The site on adenosylmethionine decarboxylase posed a problem of mixed chemistry. Its helices and loops placed proline, phenylalanine, leucine and methionine among lysines and acidic residues. Covering nonpolar surface is generally favorable, but stripping water from a charged group has a cost, and a binder here had to manage both within one footprint.

The target sequence was: MQGLHLIADLYQCECNPKFLLDRDVLESKCVQFCQDAGLTPLGAYFYQFTHDTGEQAGVTGTVVLAESHVAIHTWPETGAVTLDIYVCNFSRDNSDRARAVYDKLVAMLKPGQIQAQDIMRGELPLAAAA

The starting antibody Fv was: VH: EVQLVQSGAEVKKPGASVKVSCKASGYTFTDHLMHWVRQAPGQGLEWIGYIYIKVGHTTYRRKFQGRVTMTADTSTSTVYMELSSLRSEDTAVYYCARLTDNDFKEYLLYWGQGTLVTVSS VL: DVQVTQSPSSLSASVGDRVTITCRSSQSSRTVNGYDRLSWYLHKPGKAPQLLIYEASNRASGVPDRFSGSGSGTDFTLTISSLQPEDFATYYCQQYKNSPFTFGQGTKVEIK

Modelled complex:
């Protein structure tokens, strides 16, 4: 059970604000990017945060994939996004597909700064460093 | 066809407020931002801010924060920009403008015809 | 704020002349994905601004091919290869990478 887990923190996203504020728009894009990359969405749940005034705030959500998942959380007030994309390589190598989803999200969100990591799952920590 | 039609010219005294309208047609009004830009006589273009109409989110350039308010009326597909505590330096042509339809490209393609606001004593 | 400075602030030219306008941004307009968020507009008195160039070098639909844009990062150029009578106007560059989006001070192109 090996898989690739892409983890990223995006800062100073200078995108169209609808991608940070609007649950329906963000869900649609995340599902579409997964489909376009050749992954298999099974379902999605995205939650719309609101301010006490009823104004929309950030969004958190997950796309459930046959290959595992995409998760994302936005903070419109600072232009920050956290995301993670995990794919299992059980029946085939899905690493390029995961990278394609990541590239599309980064292209759309237009971060000024990224902190990202690639983590291999299903291997022992540090013992796999040969 | 995207069209943005603005209200007519206005003359105001210092300290008053002005409310400029921008009526949109030819697209799904709530799916887009509306930007506002002005040009004072003898000066260049100056960005003021935007409203994302679907959710009512606004962002204003710092120098206008506290004096500008942008609102929208979805029943008439109209955006309003109100500027208060007017000064002579607020005399300008005010434009509404909308981005292109491409989610990856964020430049102002569609512009209203402009509204002259004159602030004089 | 990102400052955008144009040069020259004005110029005089004749029909048929090659005109070059430069734009310098105080911060790079280039995104992490490698796109330059810089546009050029044409503006005539009494008219709305008209988009000429987006992403530094792409002509907007309907813009004649005598207009071209070049450059990346902080330094950009608009070139009009053979000036036409309708090209006498004020030209603005705009950075749209960082909020607030800022315009250059303009370059007025006048008939000689």
């Amino acid at each position: 059970m090996q898989g690739l887990h892409l983890i990223a923190d995006l800062y100073q996203c200078e995108c169209n604000p609808k991608f940070l504020l609007d649950r329906d728009v963000l869900e649609s894009k995340c599902v579409q990017f997964c489909q376009d990359a050749g992954l298999t969405p099974l379902g999605a749940y995205f939650y719309q945060f609101t301010h006490d005034t009823g104004e929309q705030a950030g969004v958190t959500g997950t796309v459930v994939l046959a290959e595992s998942h995409v998760a994302i959380h936005t903070w419109p007030e600072t232009g920050a996004v956290t995301l993670d994309i995990y794919v299992c390589n059980f029946s085939r190598d899905n690493s390029d597909r995961a990278r394609a989803v990541y590239d599309k999200l980064v292209a759309m969100l237009k971060p000024g700064q990224i902190q990202a990591q690639d983590i291999m799952r299903g291997e022992l920590p540090l013992a796999a460093a040969a | 066809e995207v069209q943005l039609v603005q209200s007519g010219a206005e003359v105001k005294k210092p300290g008053a407020s002005v409310k400029v309208s921008c009526k949109a047609s030819g697209y799904t009004f709530t799916d887009h931002l509306m930007h506002w830009v002005r040009q004072a006589p003898g000066q260049g273009l100056e960005w003021i801010g935007y409203i994302y109409i679907k959710v009512g989110h606004t962002t204003y350039r710092r120098k206008f924060q506290g004096r500008v308010t942008m609102t929208a009326d979805t029943s008439t597909s109209t955006v309003y920009m109100e500027l208060s505590s007017l000064r002579s330096e607020d005399t300008a042509v005010y434009y509404c403008a909308r981005l292109t339809d491409n989610d990856f490209k964020e430049y102002l393609l569609y512009w209203g015809q402009g509204t002259l606001v004159t602030v004089s004593s | 704020d990102v400052q955008v400075t144009q040069s020259p602030s004005s110029l005089s030219a004749s029909v048929g002349d090659r005109v070059t306008i430069t734009c310098r941004s105080s911060q790079s307009s280039r995104t992490v994905n490698g796109y330059d968020r810089l546009s050029w507009y044409l503006h005539k008195p009494g008219k709305a601004p008209q988009l000429l160039i987006y992403e530094a070098s792409n002509r907007a639909s309907g813009v004649p091919d005598r207009f071209s844009g070049s450059g990346s990062g902080t330094d950009f150029t608009l070139t009009i290869s053979s000036l036409q009578p309708e090209d006498f106007a004020t030209y603005y560059c705009q950075q749209y990478k960082n909020s607030p989006f800022t315009f250059g001070q303009g370059t007025k192109v006048e008939i000689k």

All structures and binding outcomes described here were predictions drawn from modeled complexes, and none was measured. Each variant carried one edit and was compared with the incumbent, the best design up to that point. Numbering runs sequentially along each chain and follows no antibody scheme. Binder residues are marked VH or VL, and unmarked residues belong to the target.

## Variant 1: VH F104Y

Applied to the starting design, VH F104Y was predicted to be binding-neutral. In CDR-H3, VH Phe104 had rested against target Phe33, Ala107 and Met108, with a backbone hydrogen bond to Lys110. Tyrosine kept that bond and the Met108 contact but left the other two residues, while VL Val32 lost touch with Pro111. The added hydroxyl found no partner in this model, and the edit was not kept.

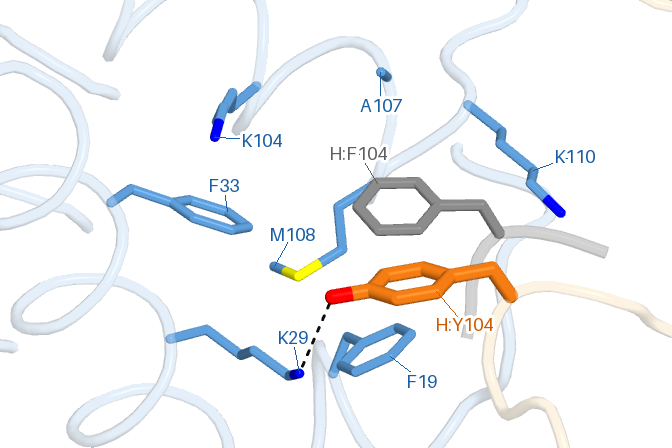
VH F104Y is shown near target Phe33, Ala107, Met108 and Lys110, with the old side chain gray, the new one orange and target residues blue. In every panel, a dashed line is a polar contact in that particular model; the text follows the consensus of the predictions, so the two can differ.

## Variant 2: VH Y50L

Once VH Y50L was introduced, the predicted interaction persisted essentially unaltered. The CDR-H2 tyrosine had lain against target Pro17, which the smaller leucine only grazed. Elsewhere, VH Leu33 gained contact with Asn16 and VL Asn33 lost contact with Ala107. Either these shifts balanced or the ring had contributed little. The incumbent stood.

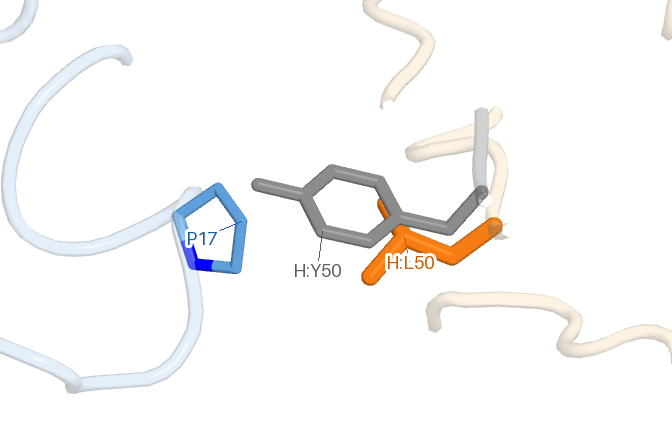
VH Y50L is shown beside target Pro17.

## Variant 3: VH Y50P

Binding after VH Y50P was, by prediction, about unchanged. Proline gave up the tyrosine's contact with target Pro17 and made no lasting contact of its own. Together with the leucine variant, this suggested that VH position 50 touched the target without bearing much of the load. Tyrosine stayed.

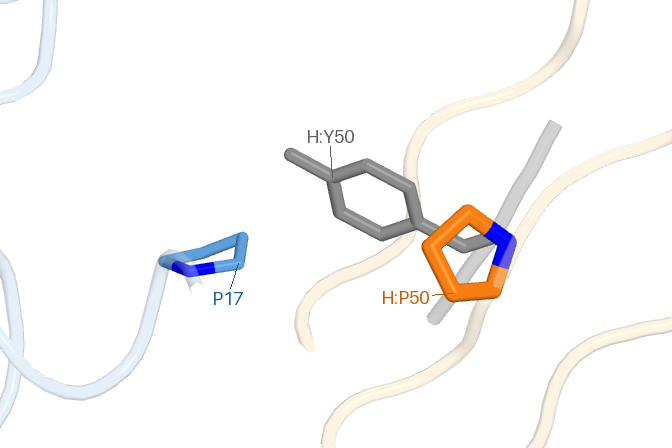
VH Y50P is shown with target Pro17.

## Variant 4: VH E106M

For VH E106M, predicted binding was higher. The CDR-H3 glutamate had contacted target Cys15, Asn16 and Lys110, with a hydrogen bond to the Asn16 backbone and a salt bridge to Lys110. Methionine retained only the packing against Cys15 and Asn16, and nearby VH Phe104 gained contact with Lys29.

A plausible reading was that the glutamate's polar bonds had not repaid the cost of desolvating its charge, whereas methionine covered the same stretch of target more cheaply. This variant became the incumbent.

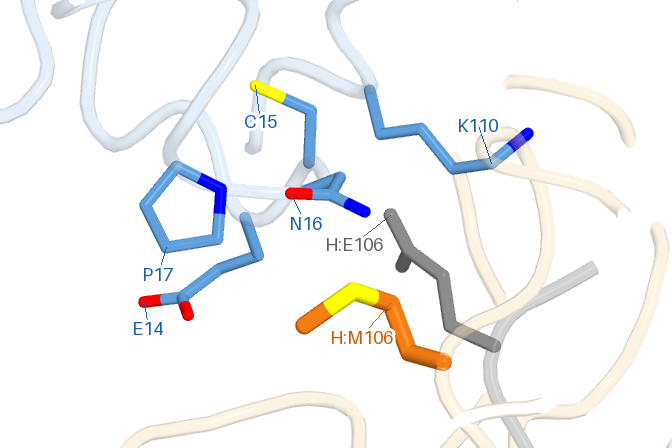
VH E106M is shown among target Glu14, Cys15, Asn16, Pro17 and Lys110.

## Variant 5: VH L33P

Put simply, VH L33P was predicted to make the binder stick less tightly. Leucine in CDR-H1 had touched target Pro17, and proline touched both Asn16 and Pro17. VH Val55 and VH Leu99 also gained contacts. However, VH Asp31 lost its backbone hydrogen bond to Lys18, VH Asp103 its packing against Lys18, and VH Phe104 its packing against Phe19. Proline restricts the backbone and lacks an amide hydrogen, so it may have shifted the loops away from more valuable contacts. Leucine was retained.

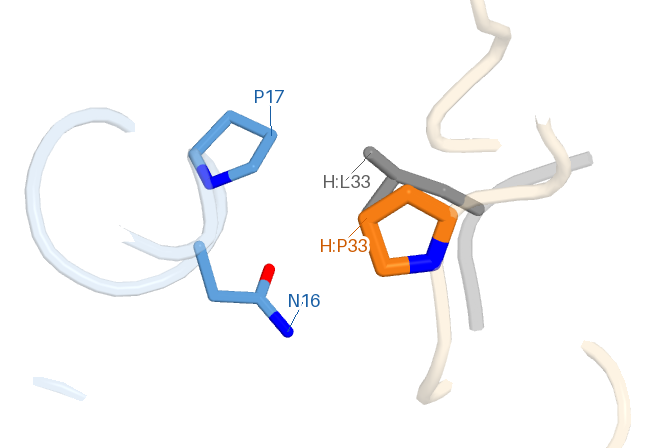
VH L33P is shown beside target Asn16 and Pro17.

## Variant 6: VH V55S

Judged against the incumbent, VH V55S conferred no clear change in predicted binding. Valine and serine at this CDR-H2 position both lay against target Gln56, so that contact apparently did not require a nonpolar side chain. VH His57 gained packing and a hydrogen bond with Glu55, without evident benefit. The edit was set aside.

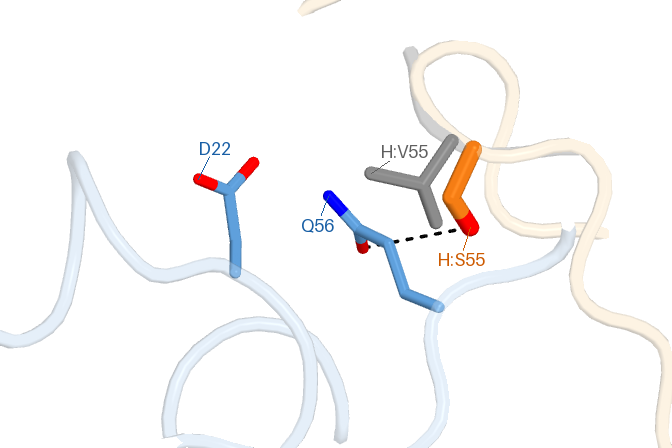
VH V55S is shown near target Asp22 and Gln56.

## Variant 7: VL S99H

Applied to the incumbent, VL S99H was computed to be binding-neutral. The CDR-L3 serine only brushed target Glu14 in the incumbent's model, and histidine only brushed Pro17. VH Tyr52 gained contact with Leu21 while VH Phe104 lost contact with Lys29. One marginal contact had replaced another, and serine stayed.

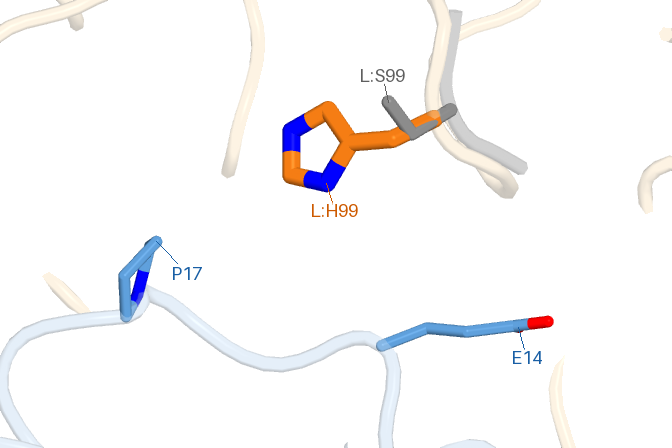
VL S99H is shown with target Glu14 and Pro17.

## Variant 8: VH D103L

Once VH D103L was introduced, the predicted interaction weakened sharply. In CDR-H3, VH Asp103 had formed a salt bridge with target Lys18, packed against Lys18 and Phe19, and made a backbone hydrogen bond to Asn16. The leucine variant could not be placed reliably on the target, so its contacts were unknown. Leucine branches like aspartate but carries no charge, which made the missing salt bridge a likely cause. The edit was rejected.

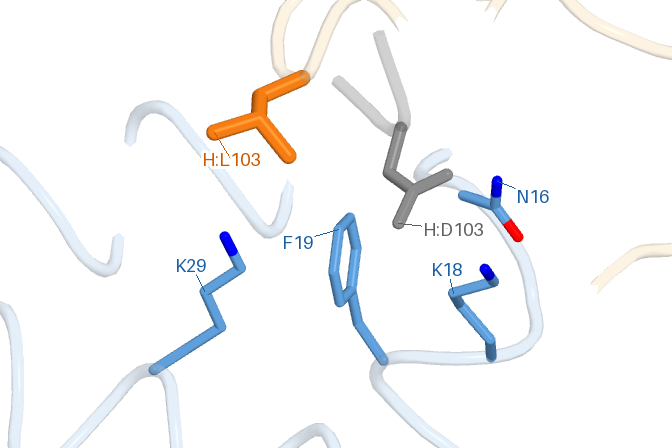
VH D103L is laid onto the earlier design's pose, near target Asn16, Lys18, Phe19 and Lys29.

## Variant 9: VH D103H

Binding after VH D103H was predicted to be greatly reduced. No trustworthy arrangement of the complex emerged to compare with the aspartate's hold on target Asn16, Lys18 and Phe19. Histidine can form hydrogen bonds but offers a lysine no negative charge, so polarity alone seemed insufficient. Aspartate remained.

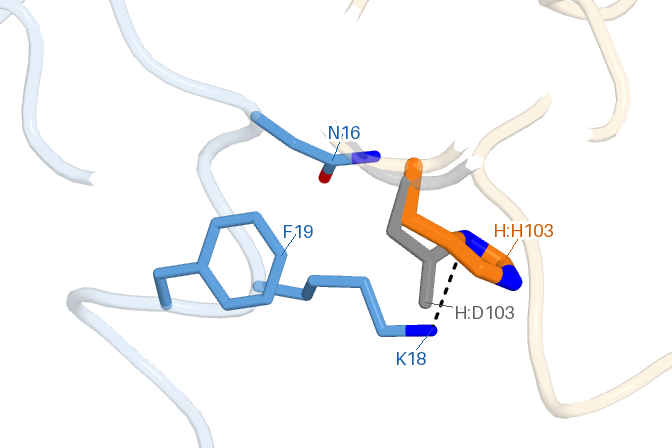
VH D103H is shown with target Asn16, Lys18 and Phe19.

## Variant 10: VL N98Y

For VL N98Y, predicted binding was steady. Asparagine in CDR-L3 scarcely reached target Glu14, and the much larger tyrosine did no more. The position appeared to lie at the rim of the interface, where extra bulk found little to engage. The incumbent was unchanged.

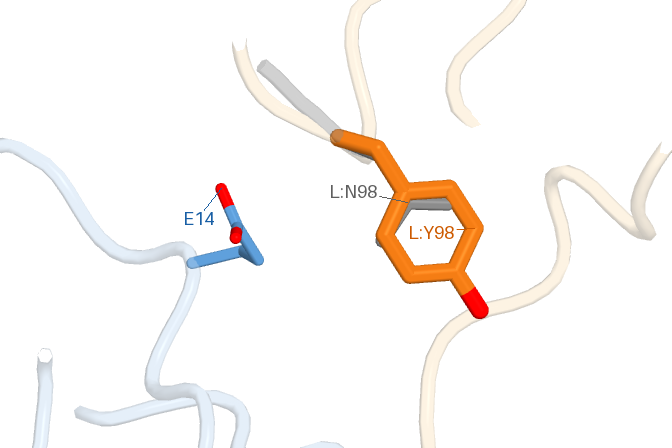
VL N98Y is shown near target Glu14.

## Variant 11: VH D103Y

In plain terms, VH D103Y was predicted to make the binder stick far less tightly. The aspartate's pairing with target Lys18 was no longer possible, and the model settled on no dependable binding geometry. An aromatic ring might in principle have packed against Phe19, but nothing suggested that it could make up for the charge. The edit was discarded.

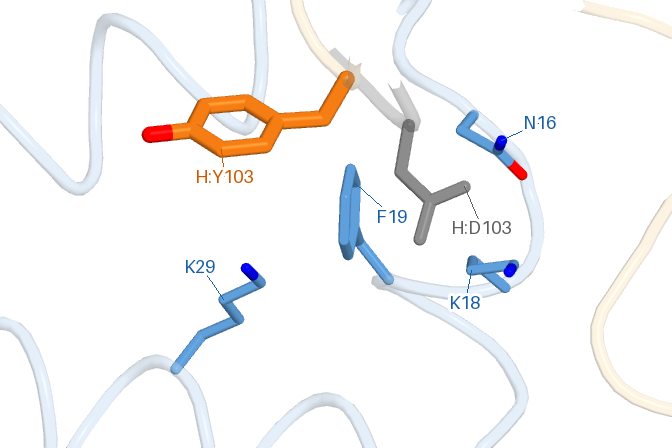
VH D103Y is laid onto the earlier design's pose, beside target Asn16, Lys18, Phe19 and Lys29.

## Variant 12: VH Y52V

Judged against the incumbent, VH Y52V conferred greatly diminished predicted binding. This CDR-H2 tyrosine had lain against target Lys18 and Asp22 and hydrogen-bonded to Asp22. The valine complex was too uncertain for contacts to be read, but a short side chain without a hydroxyl probably could do neither job. Tyrosine was kept. The contrast with VH Tyr50 showed that two tyrosines in one loop could differ widely in apparent importance.

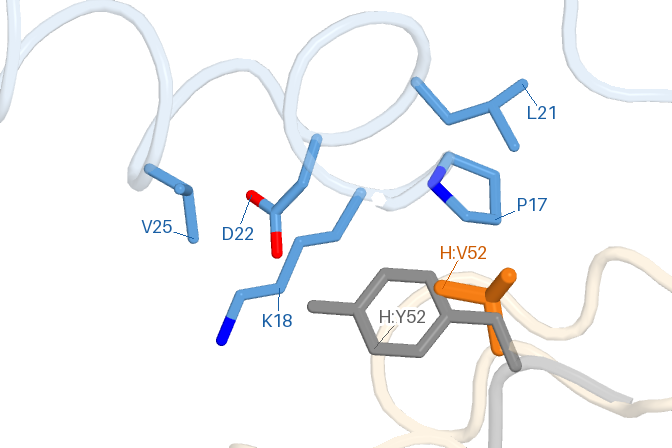
VH Y52V is shown among target Pro17, Lys18, Leu21, Asp22 and Val25.

## Variant 13: VH F104Y

Applied to the incumbent, VH F104Y was predicted to favor binding. The phenylalanine now rested against target Phe19, Lys29 and Met108. Tyrosine preserved all three contacts and added a hydrogen bond to Lys29. In addition, VL Val32 gained contact with Lys110, and VL Lys97 formed a salt bridge with Glu14. The edit was carried forward.

The same edit had been neutral in variant 1, and the only sequence difference between the backgrounds was VH E106M. That change seemed to have seated the ring where a hydroxyl could reach Lys29, an example of an edit's value depending on its neighbors.

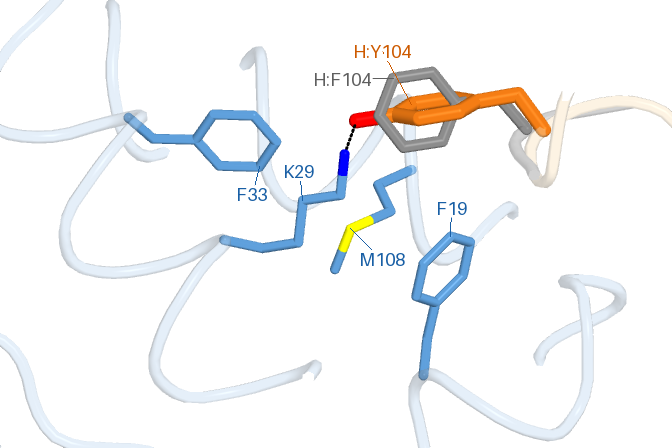
VH F104Y is shown with target Phe19, Lys29, Phe33 and Met108.

## Variant 14: VL T31D

Once VL T31D was introduced, the modeled interaction strengthened. Threonine in CDR-L1 had made only glancing contact with target Glu14 and Lys110, whereas aspartate formed a salt bridge with Lys110. VL Asn33 gained a hydrogen bond to the Ala107 backbone, and VL Ser99 a backbone hydrogen bond to Glu14. Against this, VL Lys97 lost its bridge to Glu14 and VL Val32 its contact with Pro111.

Target Lys110 had lost an acidic partner with VH E106M and lay close to the positive VL Arg37, so a carboxylate here plausibly both paired with it and eased the repulsion. This variant became the incumbent.

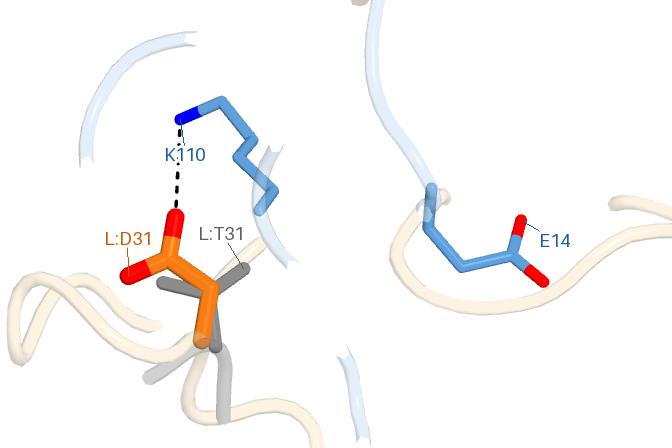
VL T31D is shown near target Glu14 and Lys110.

## Variant 15: VL S99Q

Binding after VL S99Q was expected to be about unchanged. The serine's backbone hydrogen bond to target Glu14 disappeared, and glutamine held no consistent contact. Glu14 instead formed a salt bridge with VL Lys97 and a hydrogen bond with VL Asn98, which may have compensated. Serine was retained.

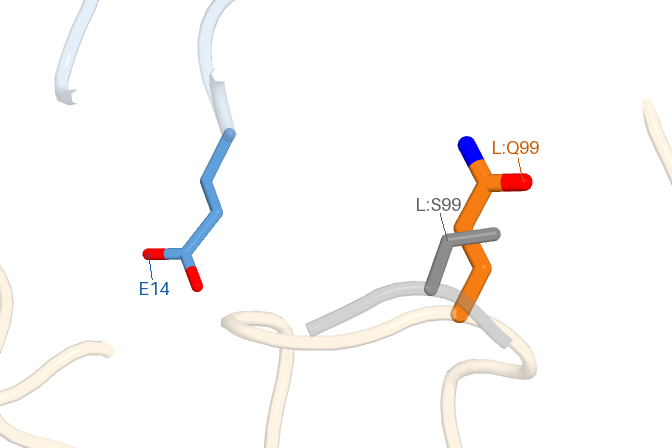
VL S99Q is shown beside target Glu14.

## Variant 16: VH M106V

For VH M106V, predicted binding was far lower. Methionine had stretched across target Cys15, Asn16 and Pro17, but valine reached only Cys15. VL Val32 moved from Lys110 to Pro111, and VL Ser99 gained a hydrogen bond to Glu14. Being nonpolar was apparently not enough at VH position 106, where methionine's length and flexibility also seemed to matter. The edit was rejected.

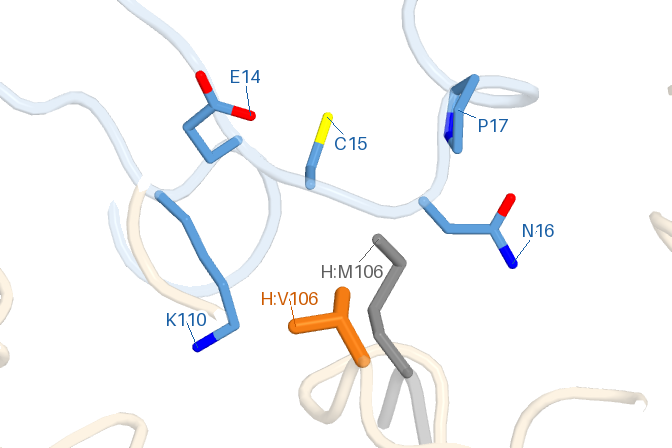
VH M106V is shown among target Glu14, Cys15, Asn16, Pro17 and Lys110.

## Variant 17: VH D103G

Put simply, VH D103G was predicted to loosen the binder's hold greatly. Glycine kept the backbone hydrogen bond to target Asn16 but lost the Lys18 salt bridge and the packing against Lys18 and Phe19. VL Val32 gained contact with Pro111. Because glycine adds no bulk, crowding could not explain all four losses at this position, and the missing carboxylate was the likeliest common cause. Aspartate stayed.

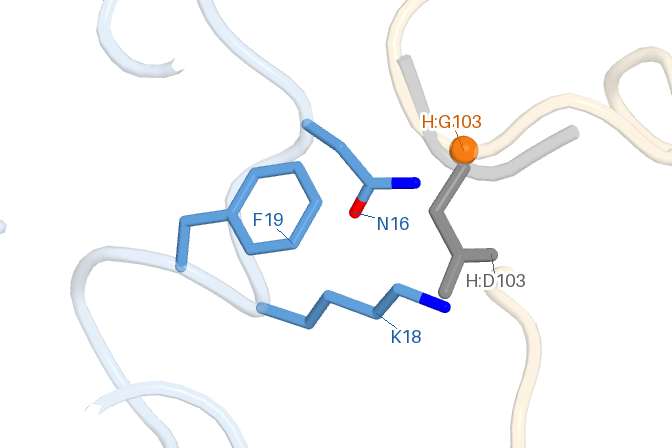
VH D103G is shown with target Asn16, Lys18 and Phe19.

## What the predictions favored

The best design was variant 14, which combined VH E106M, VH F104Y and VL T31D. It was predicted to bind far better than the start, with moderate confidence in the modeled interface.

Its sequence was: VH: EVQLVQSGAEVKKPGASVKVSCKASGYTFTDHLMHWVRQAPGQGLEWIGYIYIKVGHTTYRRKFQGRVTMTADTSTSTVYMELSSLRSEDTAVYYCARLTDNDYKMYLLYWGQGTLVTVSS VL: DVQVTQSPSSLSASVGDRVTITCRSSQSSRDVNGYDRLSWYLHKPGKAPQLLIYEASNRASGVPDRFSGSGSGTDFTLTISSLQPEDFATYYCQQYKNSPFTFGQGTKVEIK

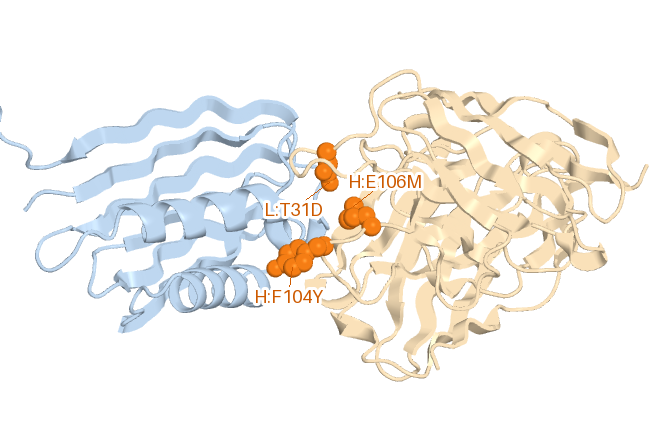
The whole final complex is shown with the target pale blue, the binder pale orange and the side chains changed by VH E106M, VH F104Y and VL T31D as orange spheres.

The predictions favored a binder anchored on the target stretch from Cys15 to Asp22. Three side chains appeared to carry that grip: an aspartate at VH 103 to pair with Lys18, a tyrosine at VH 52 to cover Lys18 and hydrogen-bond to Asp22, and a long, flexible, uncharged methionine at VH 106 to span Cys15 through Pro17. With that methionine in place, the models also rewarded partners for two other target lysines, a tyrosine at VH 104 for Lys29 and an aspartate at VL 31 for Lys110.

VH 50, VH 55, VL 98 and VL 99 tolerated the replacements tried but gained nothing from them. The predictions argued against removing the charge at VH 103, shortening VH 52 or VH 106 to valine, keeping glutamate at VH 106, and placing proline at VH 33.